Student: A phenylalanine offers its ring from a strand of this target, a DNA primase from the Chryseobacterium group, possibly just one domain. Our binder is a nanobody, and both chains are numbered sequentially.

Target: MEITAIKERLSLSEVLQHYSLQPKNKMLKCFMHEDKTASLQVNLEKNFYKCHACGKTGDVIQFIEDYEKLTKHEAIKKAEGMTNPESALKNTSLGDTGDFG

Starting nanobody: QVQLAETGGGLVQPGGARTLSCAASESLSNFWFMGWYRQAPGKPRELVAEIADDDNTFYGDSLKGRFTISRDNAANTVNLQMNNLAPEDTALYYCNAESIEYSRLVAYWGQGTQVTVSS

The predicted pose of the binder on its target:
Amino acid sequence: MEITAIKERLSLSEVLQHYSLQPKNKMLKCFMHEDKTASLQVNLEKNFYKCHACGKTGDVIQFIEDYEKLTKHEAIKKAEGMTNPESALKNTSLGDTGDFG
Amino acid sequence: QVQLAETGGGLVQPGGARTLSCAASESLSNFWFMGWYRQAPGKPRELVAEIADDDNTFYGDSLKGRFTISRDNAANTVNLQMNNLAPEDTALYYCNAESIEYSRLVAYWGQGTQVTVSS
């Protein structure tokens, strides 16, 4: 599955639900550090996030990469598995070029 | 193409107040965040205040309580109210806007407006 197709099918809401994260007023605790202060803001309409504490931003794939501390390749495979259970059984997207945008 | 125009800078006495205004060439609804940064000579640029499209606000650590950011949708401006100004607040103040474009966070900057707090 191409990276653009993954991003079209996988919402940030679904990713947050997968990790049992419930934003309050579009905010989450920063997951780069164990912090009691909510500093990570999500845009669920555009599926994007920004952490005001560390400046990290990204899309759904970057969120998975940052949250689980994966390589980009591993994060793409994880994201593909969230969008299509049948694809998770097979093996691979050829997730090659990433986003042009 | 996006243009940000700052106004309201100038010379201010210690303890004084000033309002900076940033007018955008596009609707404010096109931006996820708008805000203000400042840079004093010889220092790194630092966050002053930032307001999200849902009115969540964020302030630099040392500025909380003296500065207030707000959005005026009718005027299409983002404003920074600065109170109890001190010489340490002397800096070039930049308007910033950020939008999500094609899976990227794109930043736009104004030219800056100078605020000088004299003794």
């Amino acid at each position: 599955m191409e990276i653009t197709a993954i991003k079209e099918r996988l919402s940030l809401s679904e990713v947050l639900q997968h990790y049992s994260l419930q934003p309050k007023n579009k905010m989450l605790k920063c997951f780069m550090h164990e912090d009691k202060t909510a500093s990570l803001q999500v845009n669920l309409e555009k599926n994007f996030y920004k952490c005001h504490a560390c400046g990290k931003t990204g899309d759904v794939i970057q969120f998975i990469e940052d949250y689980e501390k994966l390589t980009k390749h591993e994060a793409i495979k994880k994201a593909e598995g969230m969008t299509n259970p049948e694809s998770a059984l097979k093996n691979t997207s050829l997730g090659d070029t990433g986003d042009f945008g | 193409q996006v243009q940000l125009a700052e106004t309201g800078g100038g010379l201010v006495q210690p303890g004084g107040a000033r309002t900076l205004s940033c007018a955008a060439s596009e609707s404010l609804s096109n931006f996820w965040f708008m805000g203000w940064y400042r840079q004093a000579p010889g220092k790194p640029r630092e966050l002053v205040a930032e307001i999200a499209d849902d009115d969540n606000t964020f302030y630099g650590d040392s500025l909380k309580g003296r500065f207030t950011i707000s959005r005026d949708n009718a005027a299409n401006t983002v404003n920074l109210q600065m109170n109890n100004l001190a010489p340490e607040d002397t800096a070039l103040y930049y308007c910033n806007a950020e939008s999500i474009e094609y899976s990227r966070l794109v930043a736009y900057w104004g030219q800056g407006t100078q605020v000088t707090v004299s003794s």

Tutor: That ring is the target's Phe48. Every structure and binding effect we discuss is computed, not measured. Each step edits the template, meaning the best nanobody so far.

Student: First come F33S and I100H. Our Phe33, in CDR1, rests on target Gln41, Lys50 and His52; our Ile100, in CDR3, on Asn43, Lys46 and Phe48. What do they do to the complex's predicted strength?

Tutor: They weaken it greatly, leaving no reliable pose. Both replace hydrophobic side chains with more polar ones, but either could be responsible.

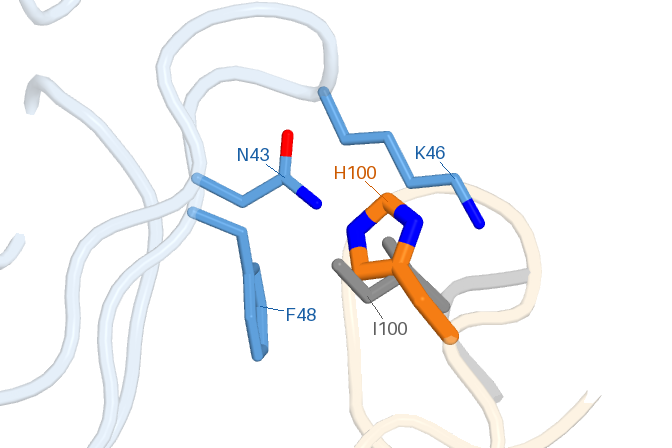
I100H beside target Asn43, Lys46 and Phe48, with the old side chain gray, the new one orange and target residues blue. These views use one predicted model apiece and draw its polar contacts as dashes; the discussion ignores those that don't recur across predictions.

Student: In CDR3, Glu98 forms a salt bridge with target Lys50, and Leu105 touches target Thr57. With E98Y and L105Y, is predicted binding tighter than the template's?

Tutor: No, far looser, and the placement is uncertain. Two bulky rings may crowd the interface, though their effects can't be separated.

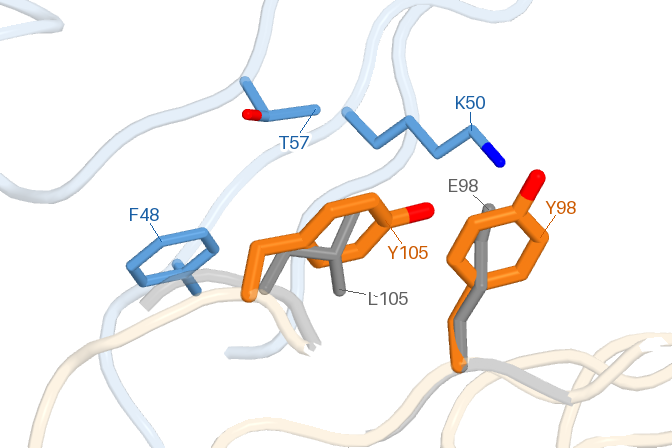
E98Y and L105Y, overlaid on the earlier pose, with target Phe48, Lys50 and Thr57.

Student: F33R and I100V revisit the ring by target Lys50 and the isoleucine on target Phe48. Plainly, do they help or harm predicted binding?

Tutor: They harm it badly, and no dependable pose emerges. Arginine might repel Lys50, while valine offers less surface for packing.

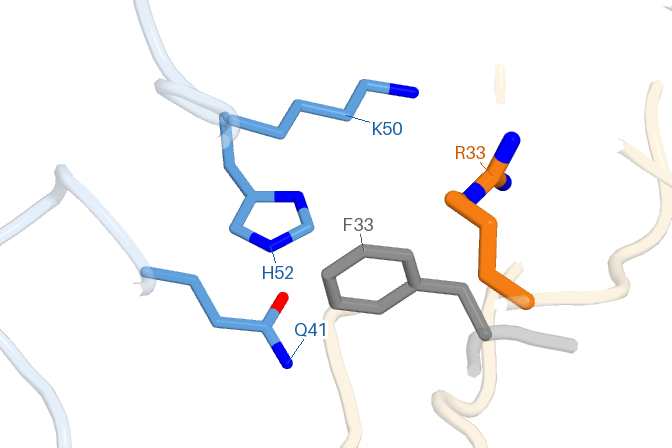
F33R with target Gln41, Lys50 and His52.

Student: Our Phe58, in CDR2, lies against target Met27, Gln41 and His52. Does F58L, with L105I beside target Thr57, enhance predicted binding?

Tutor: No, it drops sharply, with no clear docking position. Both side chains stay hydrophobic, so shape probably matters at one or both sites.

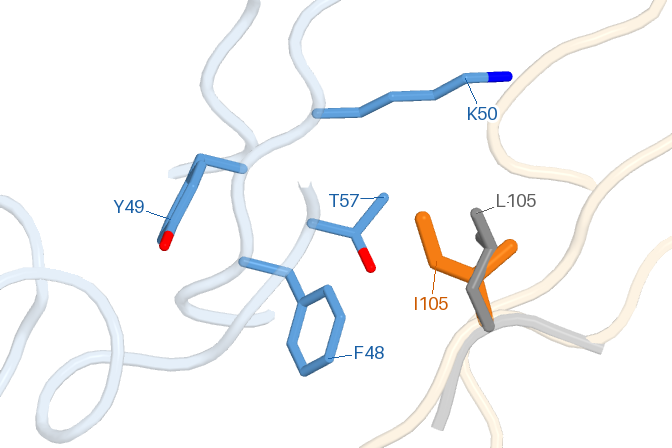
L105I with target Phe48, Tyr49, Lys50 and Thr57.

Student: Take I100M alone, where isoleucine meets target Asn43, Lys46 and Phe48. Is the variant expected to bind less or more avidly?

Tutor: Much less avidly, and its pose is doubtful. Methionine is hydrophobic too, but longer and more flexible; isoleucine's compact branch may fit better.

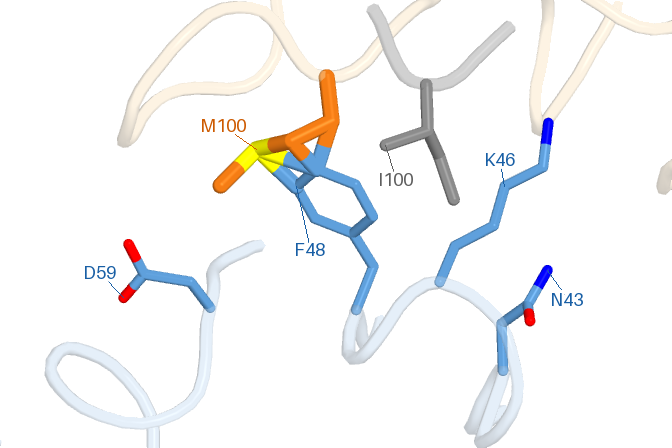
I100M with target Asn43, Lys46, Phe48 and Asp59.

Student: Our Arg104, in CDR3, only grazes target Phe48. What does R104F do to the computed strength?

Tutor: Nothing notable, so the template stays. The new ring also just brushes Phe48, suggesting this position contributes little direct contact.

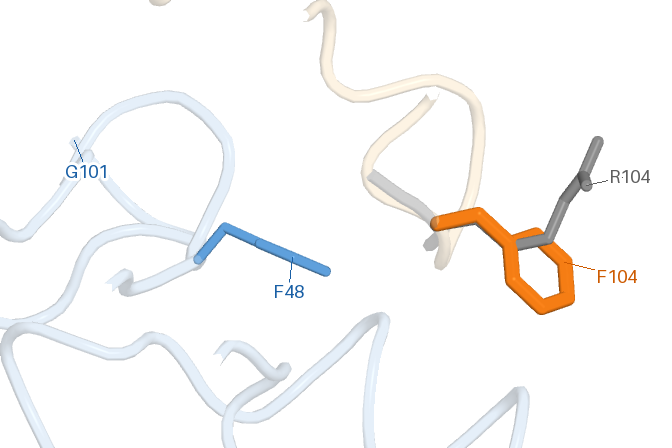
R104F with target Phe48 and Gly101.

Student: I100D puts an acid where isoleucine touches target Lys46, Asn43 and Phe48. Is modelled binding tighter?

Tutor: No, far looser, without a trustworthy pose. Despite the nearby lysine, a carboxylate is probably a poor substitute for hydrocarbon against Phe48.

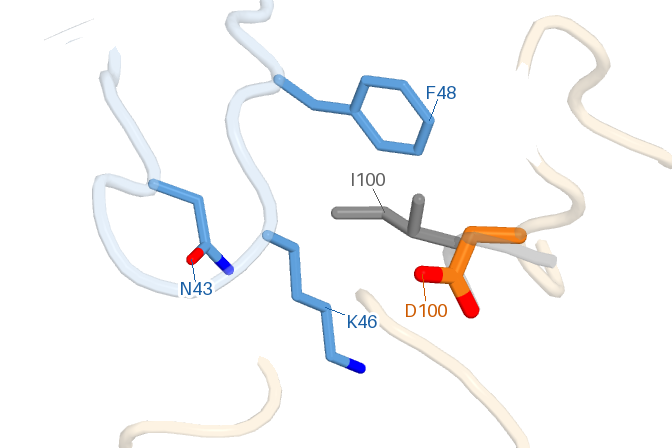
I100D with target Asn43, Lys46 and Phe48.

Student: F33D replaces the ring on target Gln41, Lys50 and His52, and L105R the leucine on target Thr57. Help or harm?

Tutor: Severe predicted harm, with no settled placement. Charges may be unable to replace that packing, although neither edit is isolated.

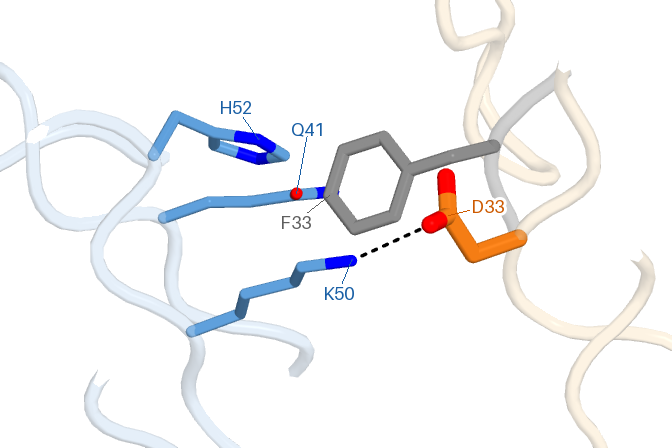
F33D with target Gln41, Lys50 and His52.

Student: Does F58V alone, at the contact with target Met27, Gln41 and His52, enhance predicted binding?

Tutor: No, it reduces it, and the pose becomes uncertain. Valine likely cannot span the surface that phenylalanine covers.

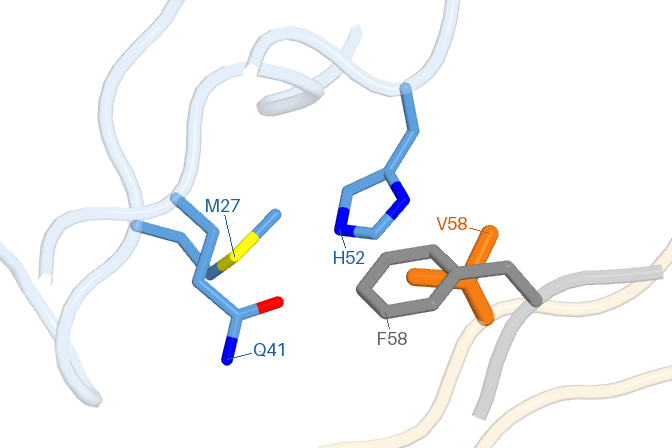
F58V with target Met27, Gln41 and His52.

Student: I100V returns at target Phe48, now with S103D in CDR3, where serine skims target Lys7, Phe48 and Asp59. Less or more avid?

Tutor: Less avid in the prediction, with no firm pose. Valine may underfill its spot, or the new aspartate may repel Asp59.

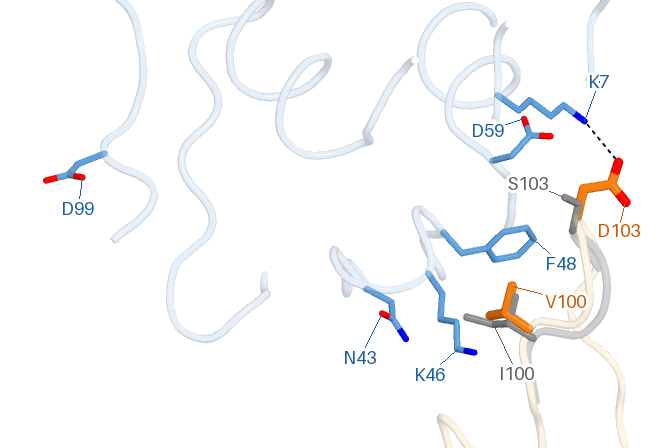
I100V and S103D with target Lys7, Asn43, Lys46, Phe48 and Asp59.

Student: F58Y adds a hydroxyl to the ring on target Met27 and His52, alongside L105I by target Thr57. What happens to predicted strength?

Tutor: It weakens, and the placement is again unreliable. The loss is smaller than with F58L and the same partner edit, hinting that position 58 prefers a ring. None of these edits has entered the template.

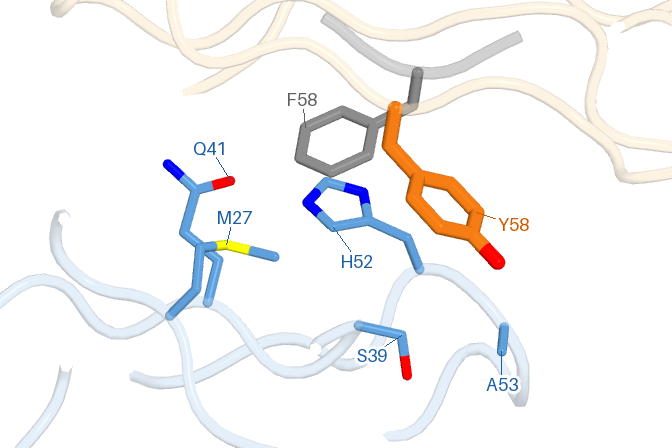
F58Y with target Met27, Ser39, Gln41 and His52.

Student: In CDR2, Asp53 hardly reaches target Asn43, while Asp54 leans on target Lys26 and hydrogen-bonds to Gln41. With D53E and D54N, is predicted binding tighter?

Tutor: Yes, tighter, and both join the template. Glu53 forms a salt bridge with Lys26, plausibly through its longer reach. Asn54 keeps the Gln41 bond but leaves Lys26. Our Asn56 also bonds to Gln41, and our Glu50 gains packing on target His52. The credit belongs to the pair.

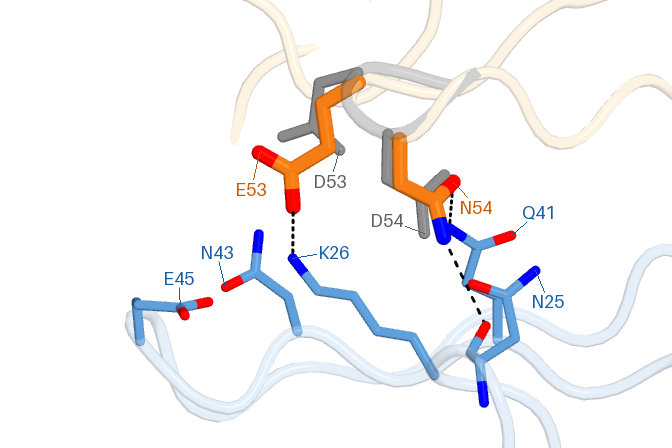
D53E and D54N with target Asn25, Lys26, Gln41 and Asn43.

Student: Our Trp32, in CDR1, covers target Gln41, Val42, Asn43, Phe48, Tyr49 and Lys50. Does W32Y, with I100H beside target Phe48, help or harm?

Tutor: It harms predicted binding greatly, leaving no credible pose. Every variant replacing Ile100 has lost ground, so I100H could explain this without any contribution from tyrosine.

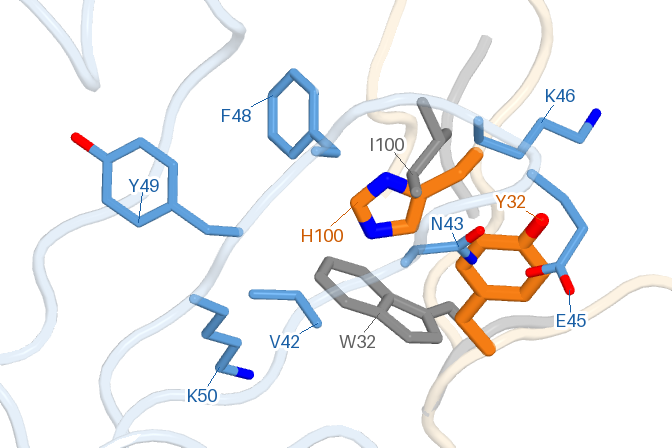
W32Y and I100H, overlaid on the earlier pose, with target Val42, Asn43, Lys46, Phe48, Tyr49 and Lys50.

Student: Our Asn56 hydrogen-bonds to target Asn25 and Gln41, and our Glu98 pairs with target Lys50. Do N56S and E98Q enhance predicted binding?

Tutor: Yes, they enhance it, and both are kept. Yet neither new residue holds a steady contact. Our Phe33 and Asn54 let go of Gln41, while our Trp32 backbone and Glu53 bond to it, and Glu53 packs on target Lys26. The loops may settle more comfortably, but the contacts don't clearly explain the gain.

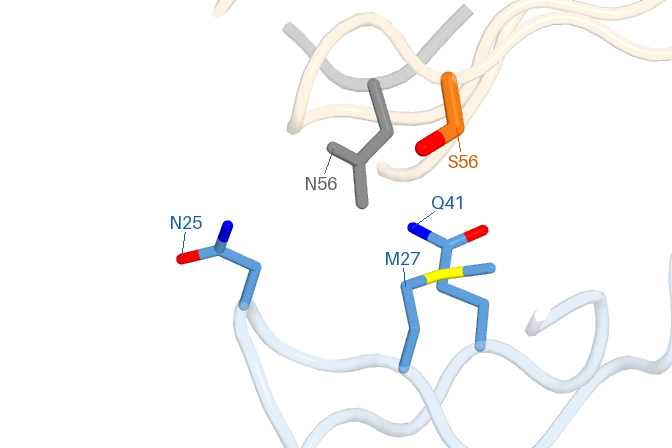
N56S with target Asn25, Met27 and Gln41.

Student: Now W32F alone, where tryptophan covers target Gln41 to Asn43 and Phe48 to Lys50, its backbone bonded to Gln41. Less or more avid?

Tutor: More avid by prediction, so it enters the template. Phenylalanine retains all those contacts. Our Ala52 now packs on Gln41, and our Glu53 bonds to target Asn43. The smaller ring may let CDR2 approach more closely.

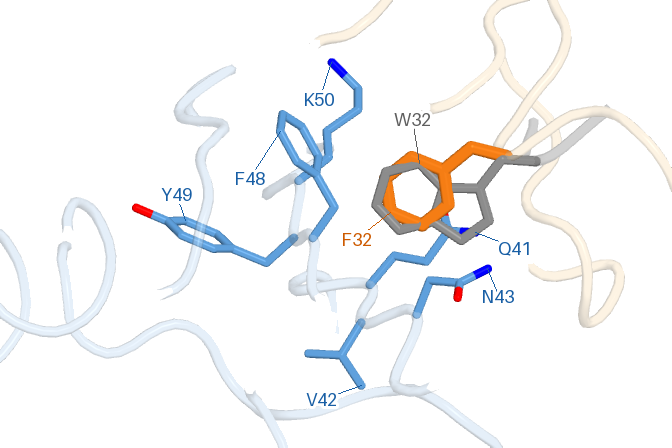
W32F with target Gln41, Val42, Asn43, Phe48, Tyr49 and Lys50.

Student: F32N replaces that ring on the target's strands, and S56R a serine just brushing target Met27. What do they do to modelled strength?

Tutor: They weaken it greatly, and the template stands. Arg56 packs on Met27, but Asn32 merely grazes target Asn43 and Lys46. Our Glu53 loses its salt bridge, and our Glu50 and Ala52 lose packing. Removing the ring is the likelier cause, though it isn't isolated.

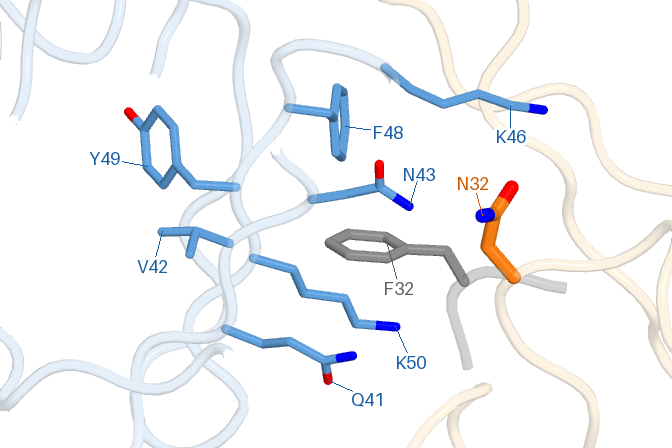
F32N with target Gln41, Val42, Asn43, Lys46, Phe48, Tyr49 and Lys50.

Student: Our Asn54 now bonds to the backbone of target Asn25 and rests on Met27; our Arg104 skims target Phe48. With N54R and R104I, is predicted binding tighter?

Tutor: No, far looser, so neither is kept. Arg54 scarcely reaches Asn25, and Ile104 only skims Phe48. Since R104F made little difference, I suspect arginine at 54, which loses the backbone bond and brings positive charge near target Lys26.

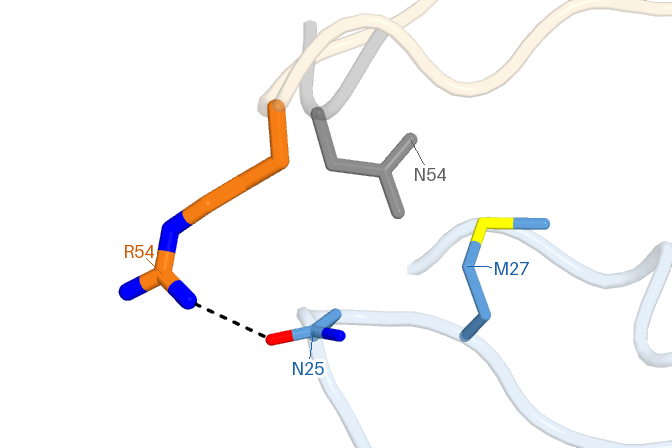
N54R with target Asn25 and Met27.

Student: Which design comes out best overall?

Tutor: The one carrying W32F, D53E, D54N, N56S and E98Q. It is predicted to bind far better than the start, with a confidently modelled interface.

Final nanobody: QVQLAETGGGLVQPGGARTLSCAASESLSNFFFMGWYRQAPGKPRELVAEIAENDSTFYGDSLKGRFTISRDNAANTVNLQMNNLAPEDTALYYCNAQSIEYSRLVAYWGQGTQVTVSS

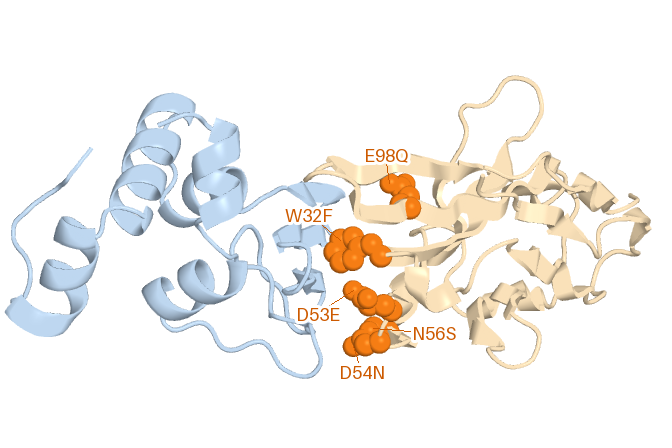
The final complex, with the target pale blue, the nanobody pale orange and side chains that differ from the start as orange spheres.

Student: So what does this target want from a binder?

Tutor: The predictions favor closely fitted hydrophobic side chains on its strands. Nanobody position 32 suits an aromatic ring across target Gln41 to Asn43 and Phe48 to Lys50, with phenylalanine preferred to tryptophan. Position 100 wants isoleucine against target Phe48, and position 58 phenylalanine against target Met27 and His52. Phe33 and Leu105 also look worth keeping, although they were changed only alongside other edits.

Around that packing, they favor well-placed polar groups: our Glu50 pairing with target Lys50, our Glu53 reaching target Lys26, Gln41 and Asn43, and our Asn54 meeting the backbone of target Asn25. Serine at 56 and glutamine at 98 are favored together, so not every salt bridge needs preserving.

They argue against replacing Ile100, even with another hydrophobic residue, against shrinking Phe58, and, less firmly, against arginine at 54 or small polar or charged side chains in place of the rings at 32 and 33.